# Tuning a nanobody against a Leptospira dehydratase

A proline sits at the start of a helix on this target, offering a small nonpolar ring just ahead of a stretch of leucines, glutamates and lysine. The protein is 4a-hydroxytetrahydrobiopterin dehydratase from Leptospira, and the binder is a 121-residue nanobody. Every structure and binding outcome here is a computed prediction, and none comes from an assay.

Target sequence: MSANRPQALTPTELEEVLKKLTQWKIVTENQIQKLARELRFKDFKEAFVFLNKVAEISEKFDHHAEIYNTYNFVRILLYTHTKTKITDLDREVAEEIEKLI

Starting nanobody: QVQLVESGGGLVQAGGSLRLSCTASGYILGELRMAWYRQAPGKERELVAAIFPDGATNYADSVKGRFTISRDNTKNTVSLQMDSLKPEDTAVYYCNAIVFLVDLGYIKDFWGQGTQVTVSS

Here is the predicted structure of the unmutated complex.
């Protein structure tokens, strides 16, 4: 990962992210736009196996999503806090998370 | 602000067809990606189909070959033609719009209130 990142994604780059990561969407919370992925697993145990793998990705990238979990439901929200925007780091983490699914 | 007006939901028998429509109204200063999402009981909201400003389309695997998204750019209207409907297509269908304000470096996202589609066996 480059020391010159993260860089905010342009609208055109966000368009390409949405074309590639088809089940990710953009949501707005408190005027901040975030990449969002919602998942429902068989049960809590399967949800938490997934979350442990997300934790491994987060530590590898030194970049941590907002995670909501209740029972078998998981919501992942990604944005770069220091930029208050979706960045190339968010895209990379989202791409790695999608490989787990 | 942009408002999304949905129409076309309802009850249909398996094997039948239904056409959803969604119009983005209000002042729009950019390129528009429009999409349909759906949420069945007990499931997460999922992308069904999207059409991007350059005309590229995405479809969920479960609807490929049965659903067709189209857009009338002069009216900022997106339609979803749903053929060969199955009970598994039963869901609330939501219109989504993303405005790409490329020259200003902003995007904005909007959601409709949803329309119920019920496919009976």
């Amino acid at each position: 990962m480059s020391a010159n990142r993260p860089q905010a994604l342009t609208p055109t780059e966000l368009e390409e992210v949405l074309k590639k990561l088809t089940q990710w969407k953009i949501v707005t919370e408190n005027q901040i736009q975030k990449l969002a992925r919602e998942l429902r697993f068989k049960d809590f145990k399967e949800a938490f196996v997934f979350l442990n793998k997300v934790a491994e990705i987060s530590e590898k990238f030194d970049h941590h999503a907002e995670i909501y979990n209740t029972y078998n439901f998981v919501r992942i929200l990604l944005y770069t806090h220091t930029k208050t925007k979706i960045t190339d780091l968010d895209r990379e983490v989202a791409e790695e998370i999608e490989k787990l699914i | 602000q942009v408002q999304l007006v949905e129409s076309g939901g309802g009850l249909v028998q398996a094997g039948g067809s239904l056409r959803l429509s969604c119009t983005a109204s209000g002042y729009i200063l950019g390129e528009l990606r429009m999409a349909w999402y759906r949420q069945a009981p007990g499931k997460e909201r999922e992308l069904v189909a999207a059409i991007f400003p350059d005309g590229a389309t995405n479809y969920a695997d479960s609807v490929k070959g049965r659903f067709t998204i189209s857009r009338d750019n002069t009216k900022n209207t997106v339609s979803l033609q749903m053929d060969s409907l199955k009970p598994e297509d039963t869901a609330v269908y939501y219109c989504n719009a993303i405005v790409f304000l490329v020259d200003l470096g902003y995007i904005k996202d909007f959601w409709g209130q949803g329309t119920q589609v019920t496919v009976s066996s």

Numbering is sequential along each chain, not an antibody scheme. The target's helix presents Pro11, Leu14, Glu15, Leu18 and Lys19, with Thr22 in a loop and Ile26 and Gln33 on nearby strands. The binder's CDR2 lies over Glu15 and Lys19, while CDR3 reaches Pro11 and the strands. Each trial modifies the best design so far, called the reference. All changes are in the binder.

## Trial 1: R33F+I98L+F100W

Computationally, the binder carrying R33F+I98L+F100W compares very unfavorably with the reference. Arg33 in CDR1 and Ile98 in CDR3 originally graze the target's Leu18, while Phe100 rests against Pro11 and Glu15. The variant has no reliable placement on the target. Two new large rings could crowd the helix, but no single change can be blamed.

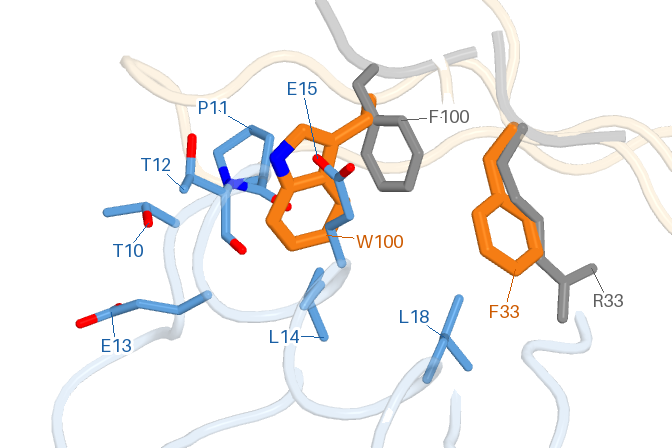
F100W and R33F overlaid on the earlier pose near Pro11, Glu15 and Leu18, with old side chains gray, new ones orange and target residues blue. Dashes in these pictures mark polar contacts in a single prediction; the text follows the consensus of the predictions, so the two can differ.

## Trial 2: D54N+F100L+D109E

With D54N+F100L+D109E, predicted binding comes out far weaker. In the reference, CDR2's Asp54 forms a salt bridge with the target's Lys19, and CDR3's Asp109 hydrogen-bonds to Thr28. Asn removes the bridging charge, and Leu takes away the ring beside Pro11. Either could matter, but the complex is too uncertain to show new contacts.

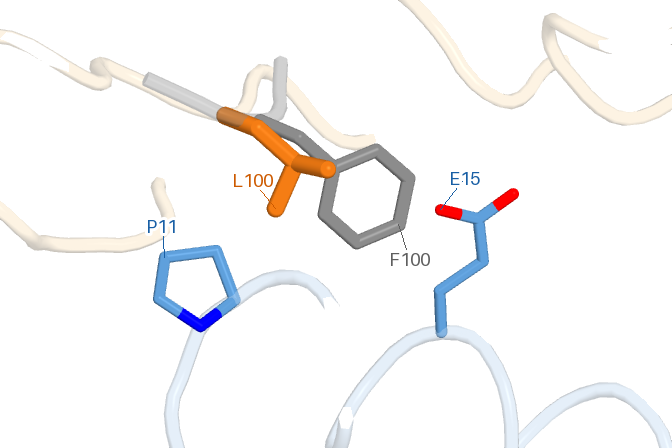
F100L overlaid on the earlier pose beside Pro11 and Glu15.

## Trial 3: F52K+D54E+I98L

For F52K+D54E+I98L, the computed call is much worse. Phe52 in CDR2 normally covers the target's Glu15, Leu18 and Lys19. Lys trades that broad face for a flexible, charged chain, while Glu54 lengthens the salt-bridging acid and Leu98 shifts a branch near Leu18. Lost nonpolar cover is a plausible cause, though no dependable model emerges to check it.

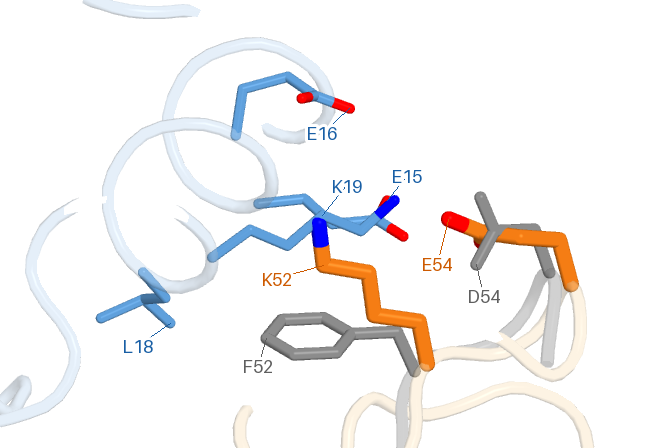
F52K and D54E overlaid on the earlier pose near Glu15, Leu18 and Lys19.

## Trial 4: A56D

Against the reference, the A56D variant ties on predicted affinity. Ala56 in CDR2 only brushes the target's Lys19, whereas Asp lies against it and forms a salt bridge. That lysine already pairs with the binder's Asp54, so a second acid may gain little over the cost of shedding water. Ala stays.

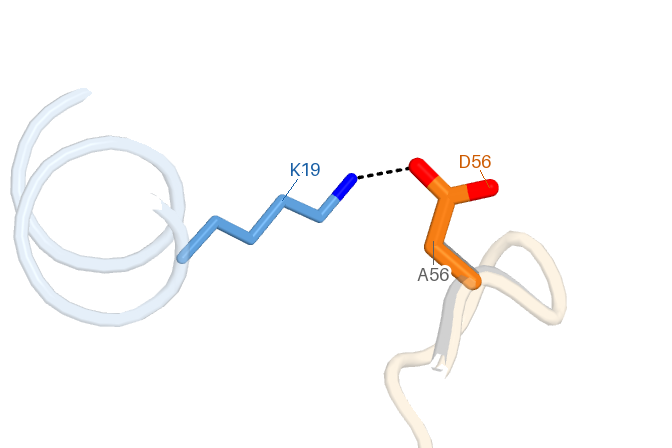
A56D beside the target's Lys19.

## Trial 5: I107V

If the binder undergoes I107V, its complex is predicted to form more readily. Ile107 in CDR3 touches the target's Pro11, Leu14, Ile26 and Gln33. Val retains the Pro11 and Leu14 contacts and the backbone hydrogen bond to Gln33, but gives up the rest. The shorter side chain may seat more easily, although lost contacts alone do not explain a gain. I107V is carried forward.

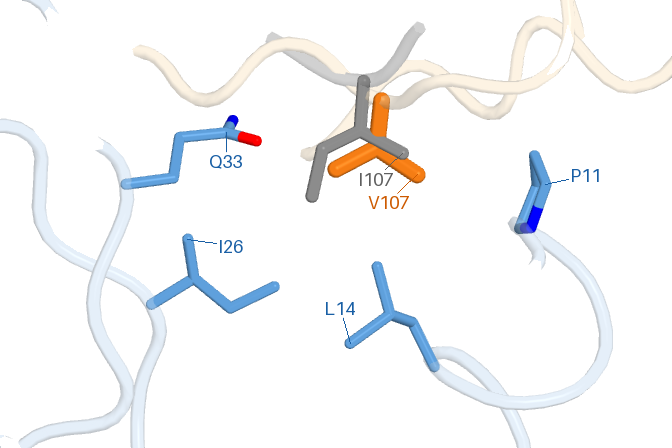
I107V among Pro11, Leu14, Ile26 and Gln33.

## Trial 6: N58R+V102E+D109E

In the computation, the binder carrying N58R+V102E+D109E compares favorably with the reference. Arg58 in CDR2 preserves Asn's hydrogen bond to the target's Lys19 backbone and its Thr22 contact, and now lies along Lys19 too. In CDR3, Glu102 replaces Val's glancing touch with packing against Pro11 and hydrogen bonds to the side chain and backbone of Thr12. An acid suits a helix's first turn, where backbone NH groups lack partners.

Glu109 exchanges Asp's contacts with Ile26, Thr28 and Gln33 for packing against Val27 and a hydrogen bond to the Thr28 backbone. The three changes share the credit, and all enter the reference.

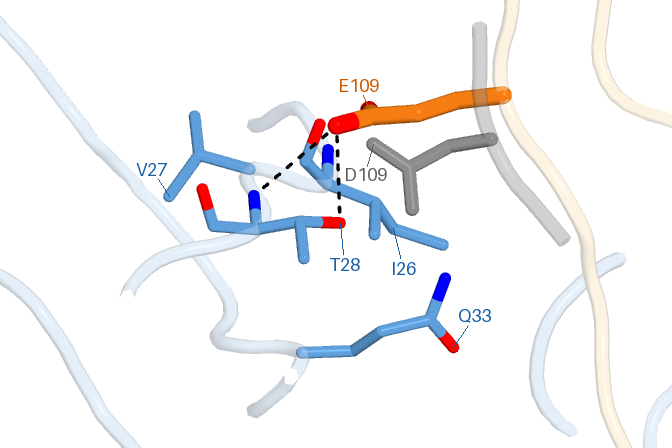
D109E near Ile26, Val27, Thr28 and Gln33.

## Trial 7: F52I+I98V+F100M

With F52I+I98V+F100M, modelled binding comes out far weaker. The binder loses both phenylalanine rings facing the target's helix, and its side chain near Leu18 shrinks. No convincing complex remains. All the replacements are nonpolar, which suggests that shape matters here as well as hydrophobicity.

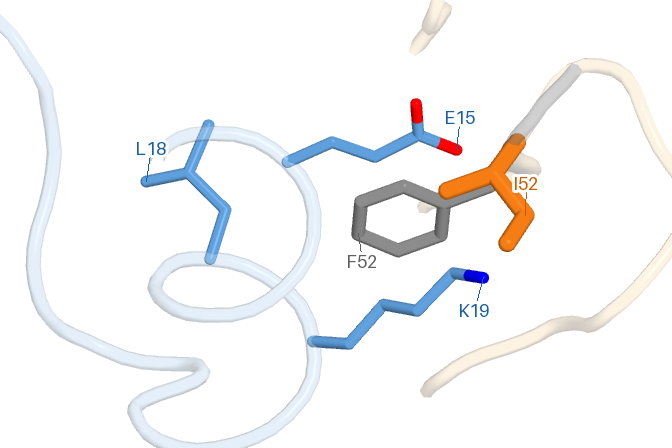
F52I overlaid on the earlier pose against Glu15, Leu18 and Lys19.

## Trial 8: P53S+F100W+G105E

The predicted call on P53S+F100W+G105E is worse. Ser53 in CDR2 hydrogen-bonds to the target's Glu15, where Pro simply rests against it. Glu105 in CDR3 turns a faint contact into a salt bridge with Lys85, and Trp100 keeps Pro11 but loses Glu15.

Elsewhere, the binder's Tyr106 reaches Gln33, but Leu47 lets go of Thr22 and Gln23, Glu102 stops packing against Pro11, and Asp54 nears the like-charged Glu16. The new bonds apparently fail to offset these disturbances.

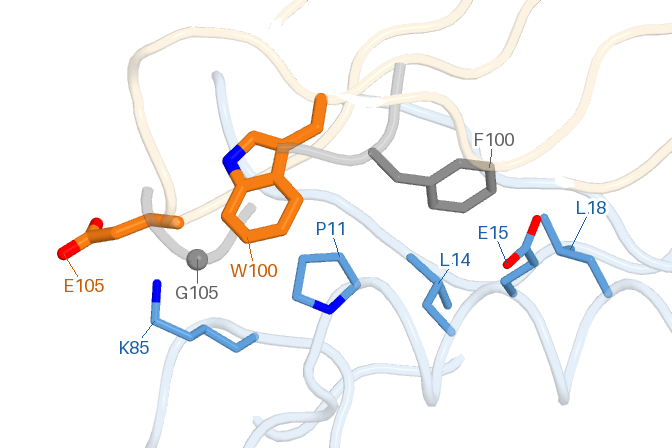
F100W and G105E with Pro11, Leu14, Glu15 and Lys85.

## Trial 9: R58E+I98W+E109F

Against the reference, R58E+I98W+E109F loses heavily on predicted affinity. It reverses the charge of the side chain lying along the target's Lys19, puts a bulky ring near Leu18, and removes the group bonded to Thr28. The variant cannot be placed reliably, so these possible causes remain tangled.

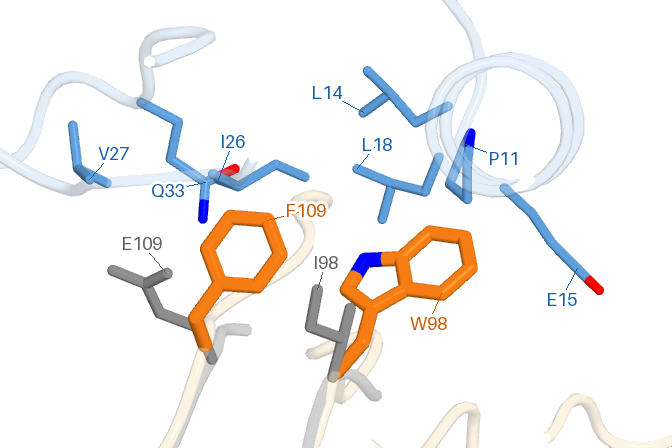
E109F and I98W overlaid on the earlier pose near Leu18, Ile26 and Val27.

## Trial 10: F100W

If the binder undergoes F100W alone, the complex is expected to form less readily. Trp retains Phe's contacts with the target's Pro11 and Glu15 and adds Leu14. The contacts do not explain the loss. Perhaps the larger ring fits awkwardly in this arrangement of the loops.

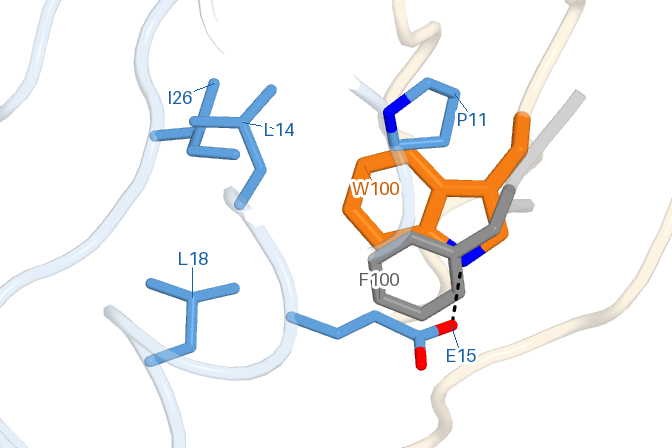
F100W beside Pro11, Leu14 and Glu15.

## Trial 11: E102I+Y106W+E109I

Computationally, the binder carrying E102I+Y106W+E109I fares far worse than the reference. Isoleucine side chains cannot make the hydrogen bonds that the two glutamates form with the target's Thr12 and Thr28. Trp106 enlarges a CDR3 residue that only skims Pro11. Losing those polar attachments may be the problem, but there is no trustworthy structure to inspect.

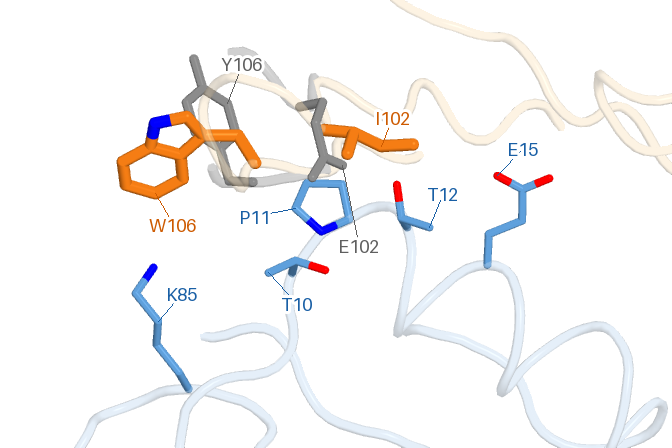
E102I and Y106W overlaid on the earlier pose near Pro11, Thr12 and Lys85.

## Trial 12: L29S+F100W+Y106L

With L29S+F100W+Y106L, predicted binding comes out stronger. The binder shifts on the target, and Trp100 sits against Pro11 and Leu14, away from Glu15. Position 29 in CDR1 has no consistent contact before or after, and position 106 moves from grazing Pro11 to grazing Gln33.

The binder's Leu32 now meets Pro11 and Ala56 meets Lys19, while Asp54 approaches Glu16. Lost contacts include Leu47 with Gln23, Phe52 with Glu15, and Glu102's packing against Pro11. Since F100W alone is unfavorable, one or both smaller residues may allow an arrangement that accommodates Trp. All three changes are carried forward.

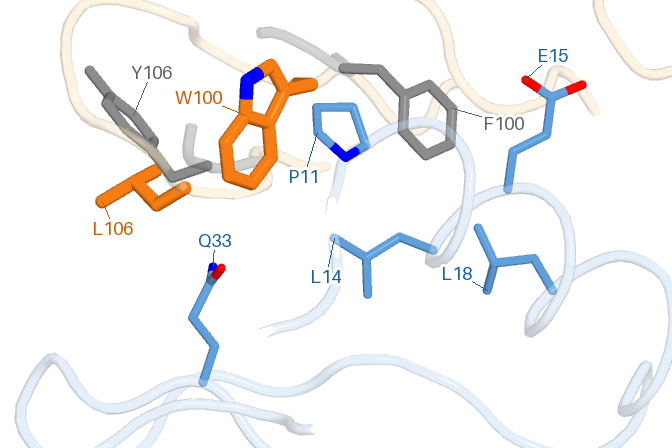
F100W and Y106L near Pro11, Leu14 and Gln33.

## Trial 13: P53A+D54N+L106S

For P53A+D54N+L106S, the modelled call is much worse. Ala removes the ring resting against the target's Glu15, and Ser replaces a marginal contact with Gln33. Asn54 would ease repulsion from Glu15 and Glu16, but forfeits the Lys19 salt bridge. With no credible complex, a weakened CDR2 is only a reasonable guess.

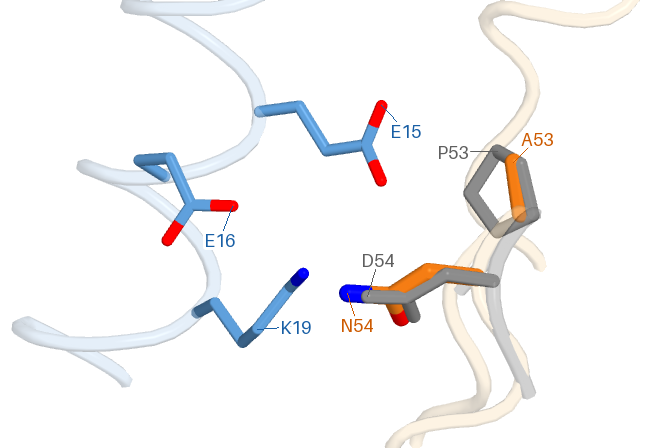
D54N and P53A overlaid on the earlier pose near Glu15, Glu16 and Lys19.

## Trial 14: V107T

Against the reference, V107T ties on computed affinity. Val107 now leans on the target's Ile26. The similarly shaped Thr loses that contact, keeps the backbone hydrogen bond to Gln33 and adds one through its hydroxyl. The binder's Leu106 also settles against Gln33. The polar gain seems to balance the nonpolar loss, and Val stays.

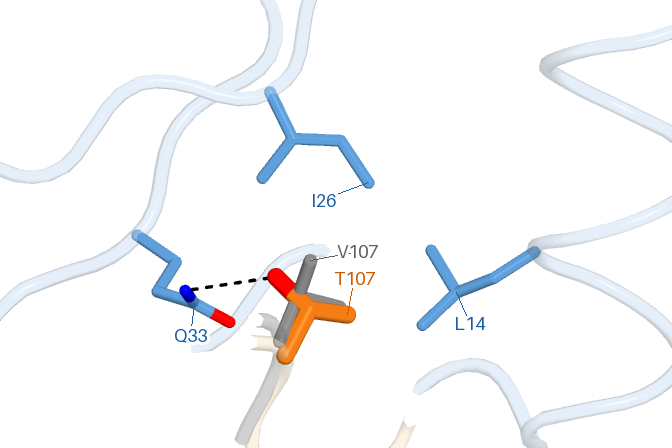
V107T beside Leu14, Ile26 and Gln33.

## Trial 15: P53E

If the binder undergoes P53E, the complex is predicted to form less readily. Glu53 gains a backbone hydrogen bond to the target's Glu15, but brings a negative charge up to that acid. Phe52 regains Glu15 and Leu106 meets Gln33, without rescuing the result. Repulsion probably contributes, as may the loss of proline's rigidity, which Ser and Ala also lack.

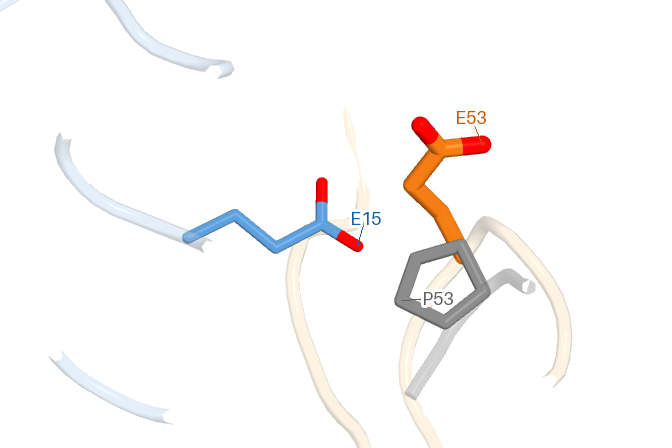
P53E next to the target's Glu15.

## Trial 16: L32Y

By computation, the binder carrying L32Y compares very unfavorably with the reference. Leu32 in CDR1 sits against the target's Pro11, but Tyr finds no lasting contact and the binder moves. Ala56 leaves Lys19 and Ile98 leaves Leu18. New contacts with Phe73, Gln23 and Glu15 do not compensate, suggesting that the ring is a poor fit for Leu's space.

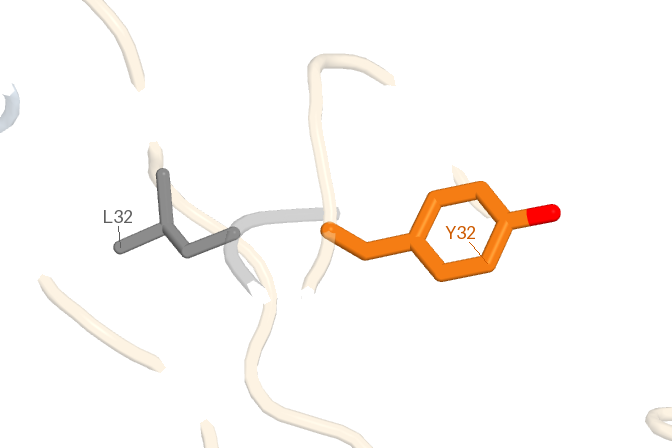
L32Y, with the old binder overlaid on the new pose and no target residue close enough to draw.

## Trial 17: L32W+R33F+V107T

With L32W+R33F+V107T, predicted binding comes out far weaker. Rings replace the binder's Leu32 beside Pro11 and Arg33 near Leu18, and no reliable arrangement is found. V107T is neutral alone, so suspicion falls on the CDR1 pair. Trouble with Trp32 would match the Tyr result, but R33F cannot be excluded.

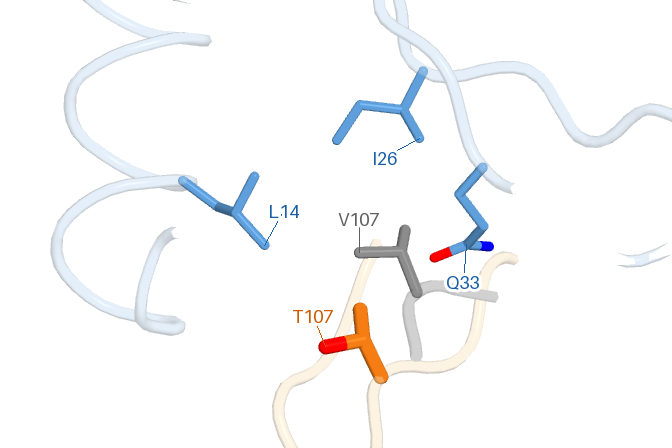
V107T overlaid on the earlier pose near Leu14, Ile26 and Gln33.

## What this target wants from a binder

The best design is the one from trial 12, carrying L29S+N58R+F100W+V102E+Y106L+I107V+D109E. Its predicted binding is far better than the starting nanobody's, and its interface is modelled with confidence.

Final sequence: QVQLVESGGGLVQAGGSLRLSCTASGYISGELRMAWYRQAPGKERELVAAIFPDGATRYADSVKGRFTISRDNTKNTVSLQMDSLKPEDTAVYYCNAIVWLEDLGLVKEFWGQGTQVTVSS

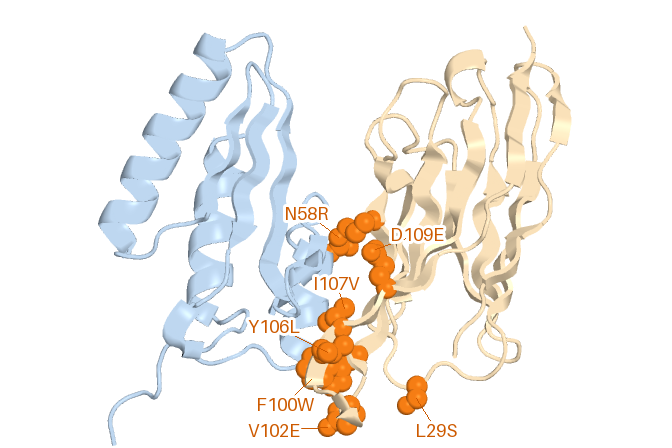
The final complex, with the target pale blue, the binder pale orange and side chains that differ from the start shown as orange spheres.

The predictions favor well-fitted nonpolar cover along the target's helix. The binder's Leu32 and Trp100 meet Pro11, Trp100 also reaches Leu14, and Phe52 and Ile98 cover Leu18. Aromatic rings appear to suit positions 52 and 100, though Trp100 is favored only alongside L29S+Y106L.

Around the target's Glu15 and Lys19, the favored CDR2 keeps a rigid Pro53, a salt-bridging Asp54 and a long Arg58 that bonds to the Lys19 backbone. Evidence for positions 52, 54 and 58 comes only from combined changes. Position 107 does best with a small branched side chain, Val or Thr, with its backbone bonded to Gln33. Glu102 and Glu109 belong to a favorable combination, although their hydrogen bonds are not among the final interface's main contacts. In the framework, Leu47 rests against Thr22 and Glu44 pairs with Arg40.

The predictions argue against large rings at position 32, an acid at 53 facing Glu15, and removing both helix-facing aromatics. They also give no reason to add a salt bridge or enlarge a side chain merely to make more contact, since fit with the surrounding loops appears to count for more.